# Substitutions in a minibinder designed against CheX

The starting design is a 73-residue minibinder that rests its second and third helices against a largely helical face of the chemotaxis protein CheX from Planctomycetota.

Target sequence: MCPNPLPTLSTVEKMMHCLLGDQVAAKTSAPGPDLTKPHVVASYVNDANEVQRILVCDLGLANSMGAAMSMIPASVANDATKAGIVAQNIESNLGEVLNICVNLFTEDSTDRLTYSNLKICSPKDPAPAVKQSVKFALDIPRYTGGSLLAGSV

Starting design: RVFYFNYGGKTMYVSMRDIDKFDPGSIKYVRLKQLFKNIEKTFEEVEENPDDELLKQILEQLMESFQRLLEEQ

A model of the two together, with the target as the first chain:
Amino acid sequence: MCPNPLPTLSTVEKMMHCLLGDQVAAKTSAPGPDLTKPHVVASYVNDANEVQRILVCDLGLANSMGAAMSMIPASVANDATKAGIVAQNIESNLGEVLNICVNLFTEDSTDRLTYSNLKICSPKDPAPAVKQSVKFALDIPRYTGGSLLAGSV
Amino acid sequence: RVFYFNYGGKTMYVSMRDIDKFDPGSIKYVRLKQLFKNIEKTFEEVEENPDDELLKQILEQLMESFQRLLEEQ
Repeated sequence: MCPNPLPTLSTVEKMMHCLLGDQVAAKTSAPGPDLTKPHVVASYVNDANEVQRILVCDLGLANSMGAAMSMIPASVANDATKAGIVAQNIESNLGEVLNICVNLFTEDSTDRLTYSNLKICSPKDPAPAVKQSVKFALDIPRYTGGSLLAGSV
Repeated sequence: RVFYFNYGGKTMYVSMRDIDKFDPGSIKYVRLKQLFKNIEKTFEEVEENPDDELLKQILEQLMESFQRLLEEQ
């Protein structure tokens, strides 16, 4: 029995509906985030401060989610993605989304996890050492959206 | 409009009045207003699905985010 099971499609979609709106669509995706491009890694730790779960977002998804939280124009999010960054005015929103997303791993679990941090990773950074993963594509109306990976480490 | 939510041994609330003290053209007002809409919708889903623990956890976090944003300078 896994203490923090990886999320189902239904769980991901429900989370995104609450955070970003009912029009957000999620589907399973064979390719995950493209790690040869800039991407975001969020880490979730146990009480011993050991990473147990991660979320990986391609940069388009990261900027889209943060922008959607406060209706920041899509052009701002898209320009940031083209520049290889998370926009300064989006980063706080993205952190809030990723903080709440800890609940993707704790829905039916007694083991507590806490959002630790996000890291904006370049293609030069080592790929995360993921044991098991599930992958999703998110369509966020008015925004670019992108790919999400949820993994155990 | 005011939402009250008892969860995890504590009572949380958010009020439209807390938003009204900010300039409607400000970024903070827009962020608070969007959070309030998300809270309203999630609250309705919790009422319709009272056994859904994930929805309750999400609602708790949204309300906490609202309070943190109110307190930002």

Binder helix 3 lays L54, L55, I58 and Q61 across a surface that includes target K14, M15, C18 and I100, while binder S65 and R68 engage target E96. Helix 2 makes mainly polar contacts, stretching from target N93 to D22. All structures and outcomes are computational predictions, not measurements. Each trial modifies the best design so far, called the parent sequence, and is compared with it.

## Trial 1: Q57I

Binder Q57, in helix 3, only grazes target N103, T106 and E107. Isoleucine leaves predicted binding essentially unchanged and is not retained. It settles against target N103, but this added packing apparently offers no net benefit.

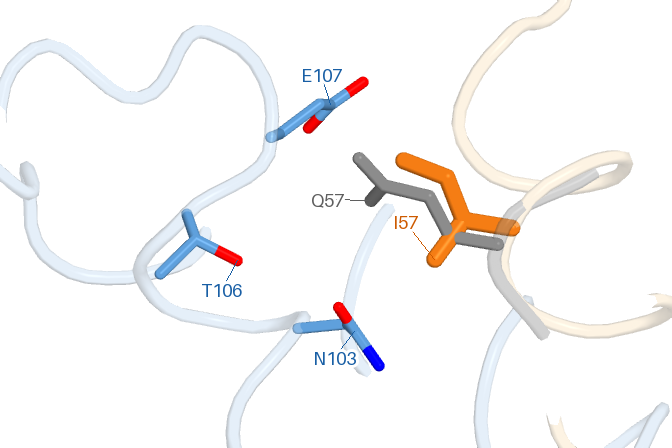
Binder Q57I near target N103, T106 and E107, with the old side chain gray, the new one orange and target residues blue. Dashes in these pictures mark polar contacts in a single prediction; the text goes by what most predictions agree on, which may be fewer bonds.

## Trial 2: R31Q/I58T

In helix 2, binder R31 lies against target S70 and hydrogen-bonds to N93; in helix 3, binder I58 covers target M15 and C18. The pair is disfavored by the calculation. The variant cannot be placed reliably on CheX. Shorter reach at binder position 31 or reduced hydrophobic surface at 58 could be responsible.

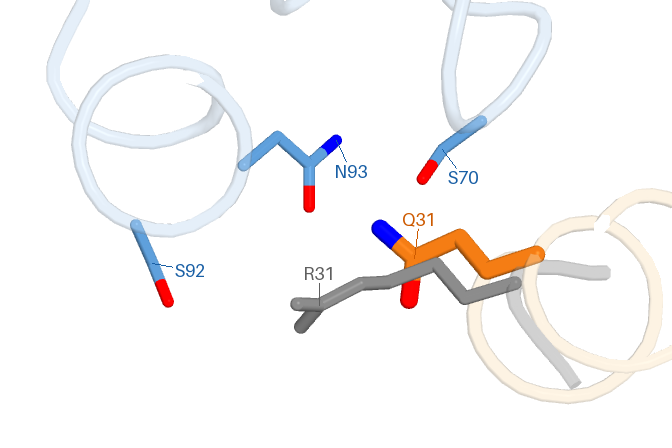
Binder R31Q with target S70, S92 and N93.

## Trial 3: K41L

Binder K41, in helix 2, forms a salt bridge with target D22 and a hydrogen bond to the H17 backbone. The predicted effect of leucine is neutral, and the parent sequence stands. Leucine makes no persistent target contact, suggesting that the lysine's interactions contribute little overall.

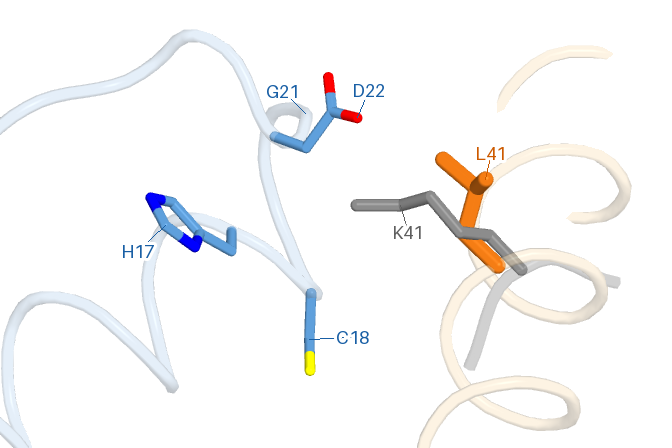
Binder K41L beside target H17, C18, G21 and D22.

## Trial 4: Q57R

Arginine replaces binder Q57, which sits at the fringe of target N103, T106 and E107. The variant is a better predicted binder and becomes the parent sequence. The arginine lies along target N103 and hydrogen-bonds to both the backbone and side chain of T106. Its length probably brings hydrogen-bond donors to acceptors that glutamine scarcely reaches and isoleucine cannot use.

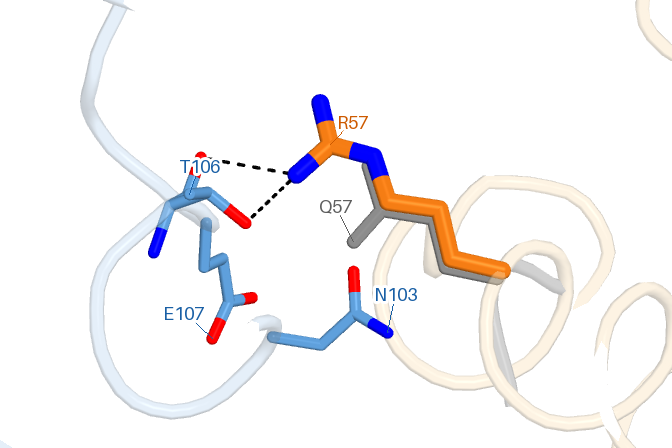
Binder Q57R with target N103, T106 and E107.

## Trial 5: L54V

Binder L54, early in helix 3, nestles among target K14, N103 and E107. Valine is predicted to destabilize the complex. It keeps only target E107, and binder I58 replaces R57 in packing against target N103. The shorter side chain seems unable to span this site.

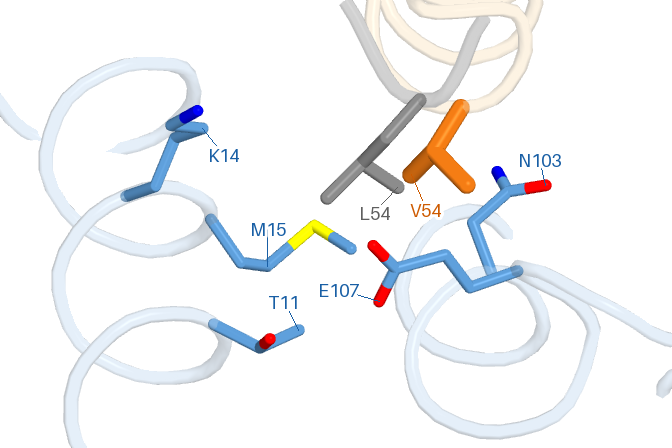
Binder L54V among target T11, K14, M15, N103 and E107.

## Trial 6: K41F/I58R

Binder K41 pairs with target D22, while binder I58 rests on target M15 and C18. The predicted effect of the double substitution is strongly negative. No dependable binding arrangement emerges. Forcing a charge onto the nonpolar patch under binder position 58 is a plausible cause, although neither substitution is tested alone.

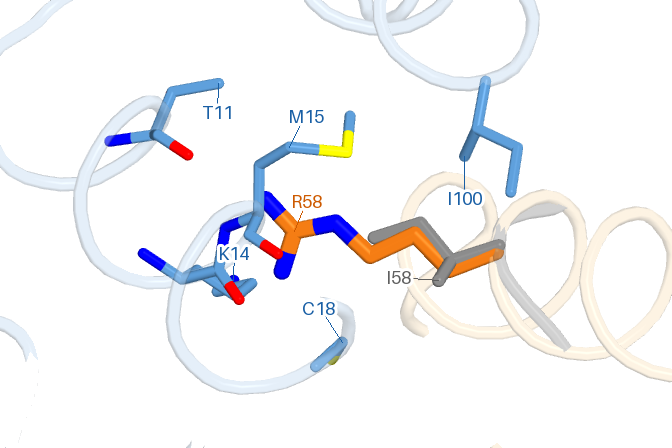
Binder I58R, overlaid on the parent's pose, with target T11, K14, M15, C18 and I100.

## Trial 7: L62W

Binder L62, in helix 3, lightly brushes target C18, L19 and I100. Tryptophan gives a far poorer predicted binder. Its placement on the target is uncertain, so no new contacts can be assigned, but the indole ring may be too bulky for this space.

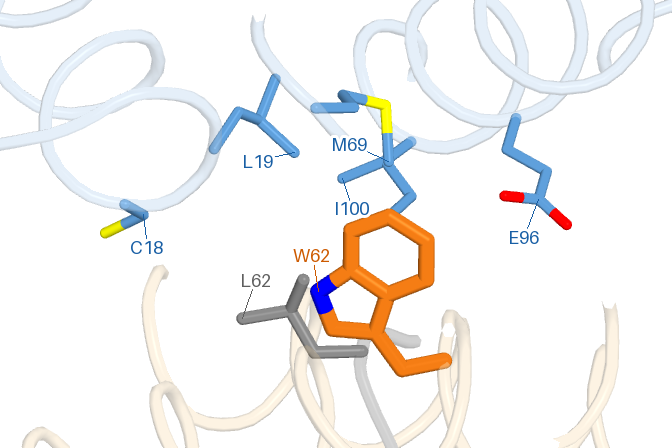
Binder L62W near target C18, L19, M69, E96 and I100.

## Trial 8: Q61H/S65R

Along helix 3, binder Q61 touches target I100, and binder S65 hydrogen-bonds to target E96. The calculation disfavors the combination. Histidine contacts target E96 and I100, while arginine meets target M69, hydrogen-bonds to S70 and N93, and forms a salt bridge with E96. Binder R31, however, loses its bond to target N93. The arginines may compete for one polar site, though the histidine could also contribute.

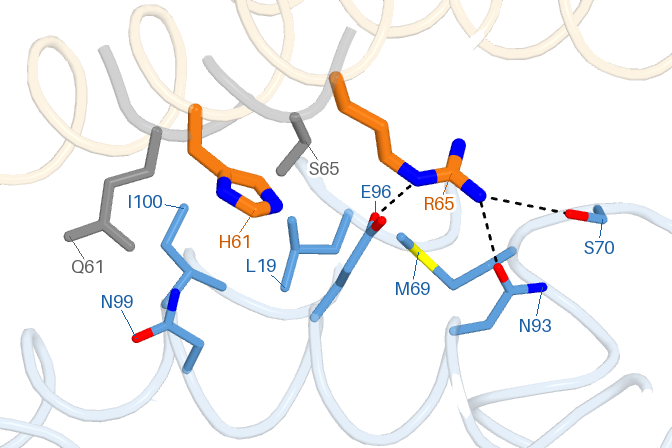
Binder Q61H/S65R with target M69, S70, N93, E96, I100 and neighbors.

## Trial 9: Q61M

Methionine replaces binder Q61, the polar residue lying against target I100. It is predicted to stabilize the complex greatly and is carried forward. The new side chain spreads over target N99, I100 and V102, and elsewhere binder R31 gains a hydrogen bond to target S92. A flexible, nonpolar chain probably suits this partly hydrophobic patch because it covers the surface without burying an amide of its own.

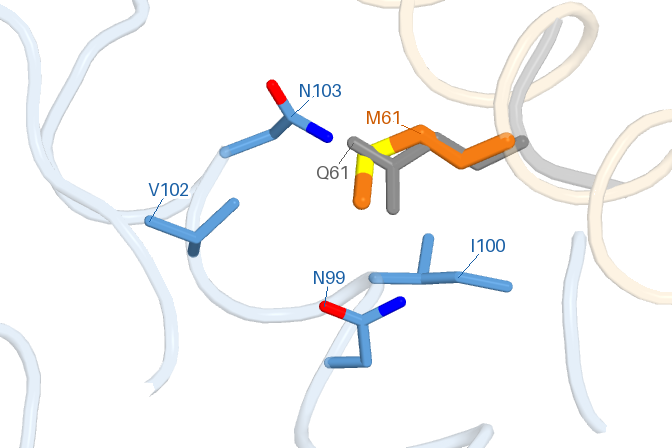
Binder Q61M with target N99, I100, V102 and N103.

## Trial 10: M61T

Binder M61, spanning target N99, I100 and V102, becomes threonine. The predicted effect is negative. Threonine retains target I100 and hydrogen-bonds to N103, but gives up N99 and V102, and the binder R57 side chain loses its hold on target N103. The new polar contact apparently cannot repay the lost coverage.

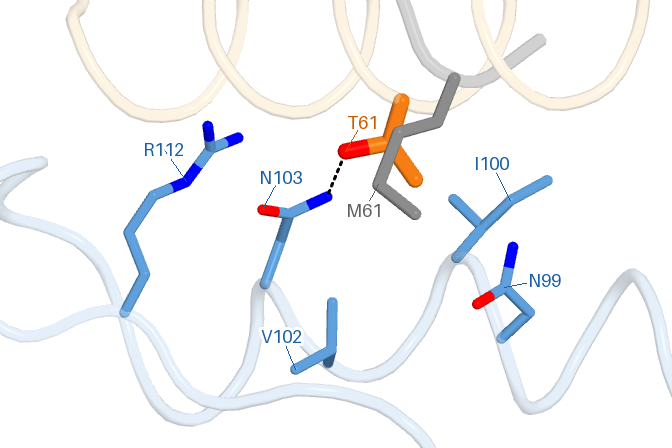
Binder M61T near target N99, I100, V102, N103 and R112.

## Trial 11: R57Y

In the current parent sequence, binder R57 runs along target N103 and hydrogen-bonds to it and to the T106 backbone. Tyrosine is strongly disfavored by the calculation. It only skims target N103 and makes neither bond. The rigid ring probably cannot follow the path that arginine takes to these acceptors.

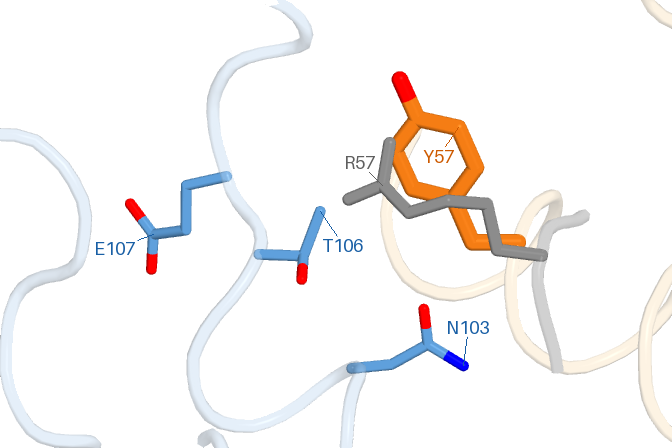
Binder R57Y beside target N103, T106 and E107.

## Trial 12: N49D

Binder N49 lies in the loop between helices 2 and 3 and has no consistent target partner. The calculation is indifferent to aspartate, which is not adopted. It too stays clear of CheX, which likely explains why the added charge matters little.

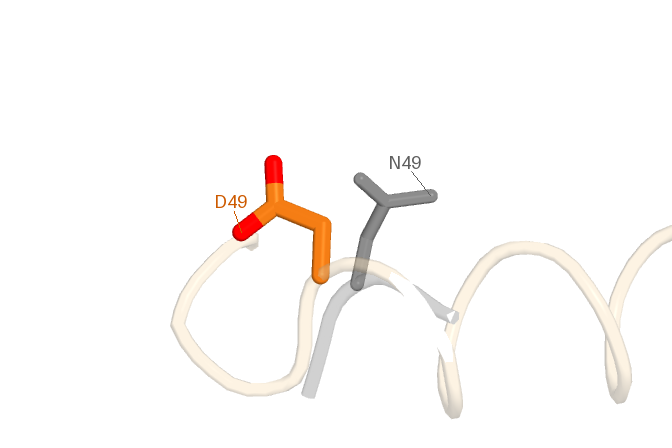
Binder N49D, with no target residue close enough to be drawn.

## Trial 13: K41R

Arginine replaces binder K41, the salt-bridge partner of target D22. Predicted binding is about the same, so lysine stays. Arginine preserves the bridge, leans on target G21 and D22, and hydrogen-bonds to the H17 and C18 backbones. Together with K41L, this suggests that contacts here can be added or removed with little consequence, perhaps because water competes for them.

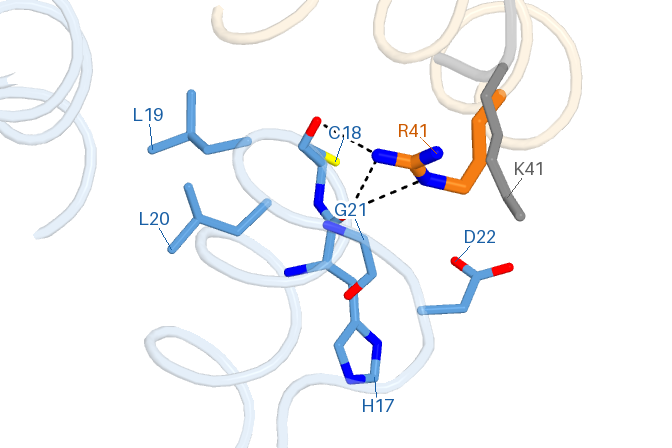
Binder K41R along target H17, C18, L19, L20, G21 and D22.

## Trial 14: L62W

This substitution recurs in a parent sequence carrying M61, where binder L62 sits against target I100. Again the variant is a much poorer predicted binder. Tryptophan contacts target L19, M69 and I100, but hydrogen bonds disappear from binder R31 to target S92 and N93, and from binder N38 to the target L19 backbone. The large ring may wedge helix 2 away from its partners.

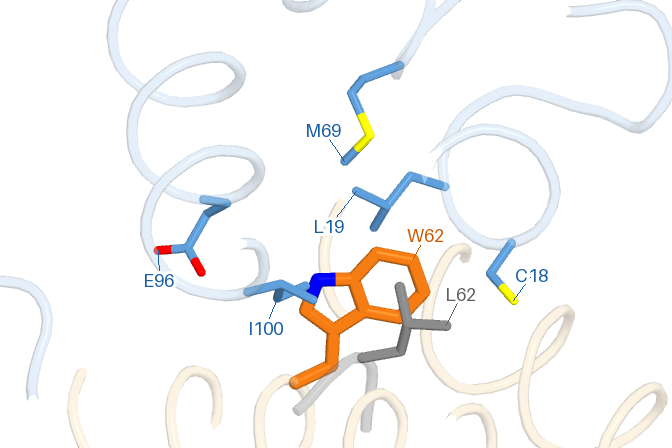
Binder L62W among target C18, L19, M69, E96 and I100.

## Trial 15: R68H

Binder R68, late in helix 3, forms a salt bridge with target E96. Histidine is predicted to destabilize the complex. It finds no lasting target contact, probably because a shorter, mostly uncharged side chain cannot sustain the ion pair.

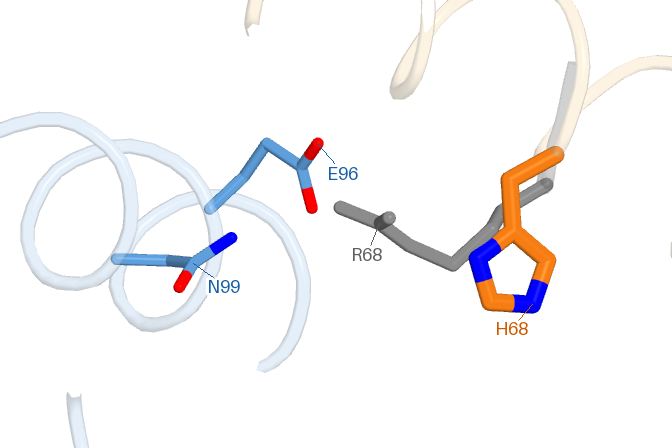
Binder R68H with target E96 and N99.

## Trial 16: E72W

Binder E72, in the C-terminal loop, makes only marginal contact with target S92. Tryptophan has a large negative predicted effect. The variant has no well-defined position on CheX, and the glutamate's slight contact does not explain the result.

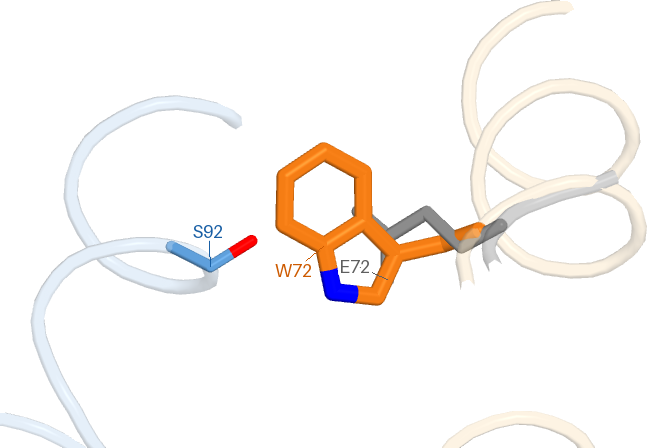
Binder E72W, overlaid on the parent's pose, near target S92.

## Trial 17: M61T/L69E

Binder M61 covers target N99, I100 and V102, whereas binder L69, also in helix 3, has no regular target contact. The calculation strongly disfavors the pair. Threonine again touches target I100 and bonds to N103, and the glutamate does not engage CheX. Because M61T alone is less damaging, L69E appears to add a penalty, possibly by disturbing the binder's own packing.

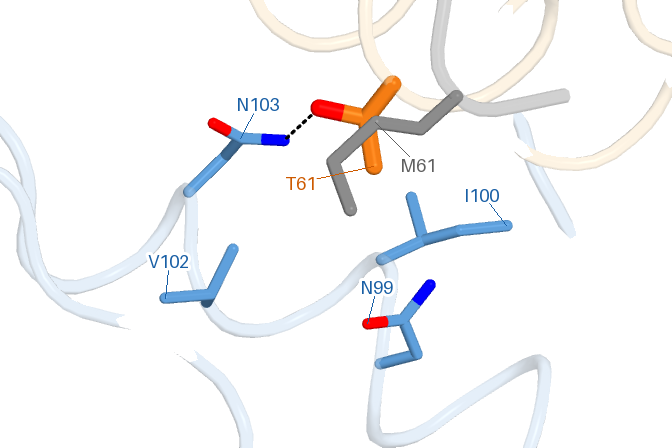
Binder M61T with target N99, I100, V102 and N103.

## Trial 18: N6E/N38K

Binder N6, in strand 1, has no stable target contact, while binder N38, in helix 2, hydrogen-bonds to the target L19 backbone. The combination is favored by the calculation, and both substitutions enter the parent sequence. Lysine keeps the backbone bond and lays its aliphatic stem against target L19 and M69; the glutamate stays out of contact. The added packing may explain the gain, but the two effects are not separated.

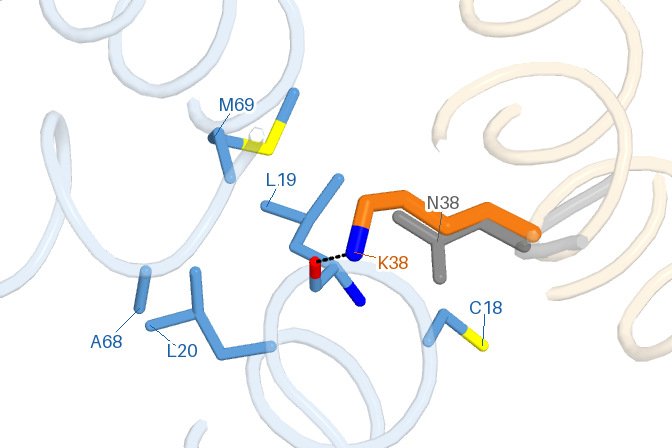
Binder N38K near target C18, L19, L20, A68 and M69.

## Trial 19: R31L

Binder R31 rests against target S70 and hydrogen-bonds to S92 and N93. Leucine is predicted to destabilize the complex severely. It still touches target S70 and N93, but its side chain cannot form hydrogen bonds. This polar site seems to need a long donor, a reading also compatible with R31Q/I58T.

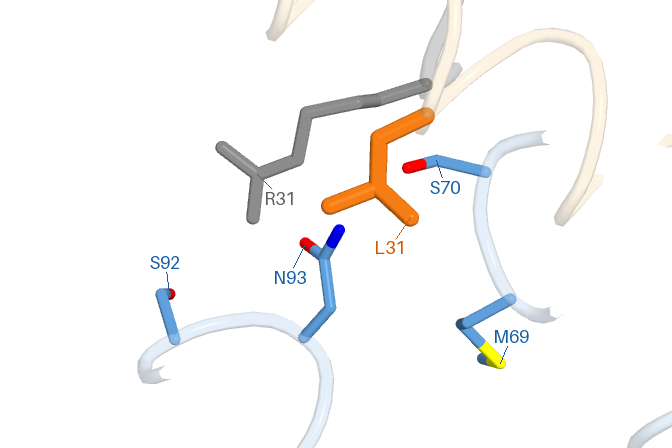
Binder R31L with target M69, S70, S92 and N93.

## The final design and what the predictions favor

The best design comes from trial 18 and carries N6E/N38K/Q57R/Q61M. It is a far better predicted binder than the starting design, and its interface is modelled with confidence.

Final sequence: RVFYFEYGGKTMYVSMRDIDKFDPGSIKYVRLKQLFKKIEKTFEEVEENPDDELLKRILEMLMESFQRLLEEQ

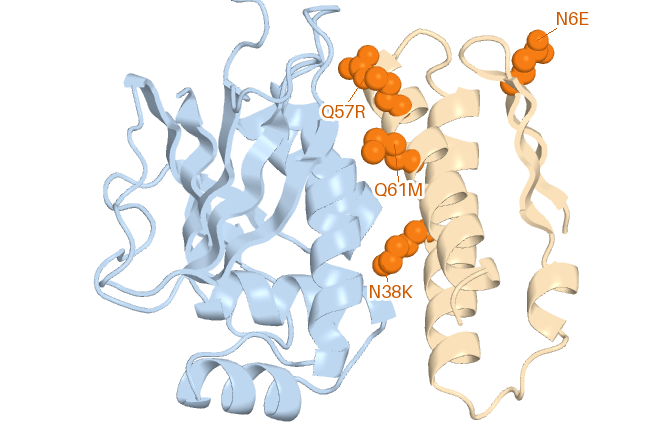
The final complex, with the target pale blue, the binder pale orange and side chains that differ from the start as orange spheres.

The predictions favor a well-fitted nonpolar stripe along binder helix 3. Methionine at position 61, covering target N99, I100 and V102, gives the largest gain. Leucine is preferred to the smaller valine at binder position 54 and to the bulkier tryptophan at 62. Binder I58 appears to suit target M15 and C18, although its polar replacements are tested only alongside other substitutions.

Around this stripe, the calculation favors long, positively charged hydrogen-bond donors: binder R31 at target S92 and N93, binder R57 at target N103 and the T106 and E107 backbones, and binder R68 at target E96. Binder K38, against target L19 and M69, is favored in combination with N6E. Binder positions 41 and 49 are indifferent to the single substitutions tried.

The predictions argue against shortening binder residues 54 or 61, replacing the arginines at 31, 57 or 68, placing tryptophan at 62 or 72, and probably putting glutamate at 69. Extra contacts alone do not ensure better predicted binding, particularly when they displace the hydrogen bonds made by binder R31.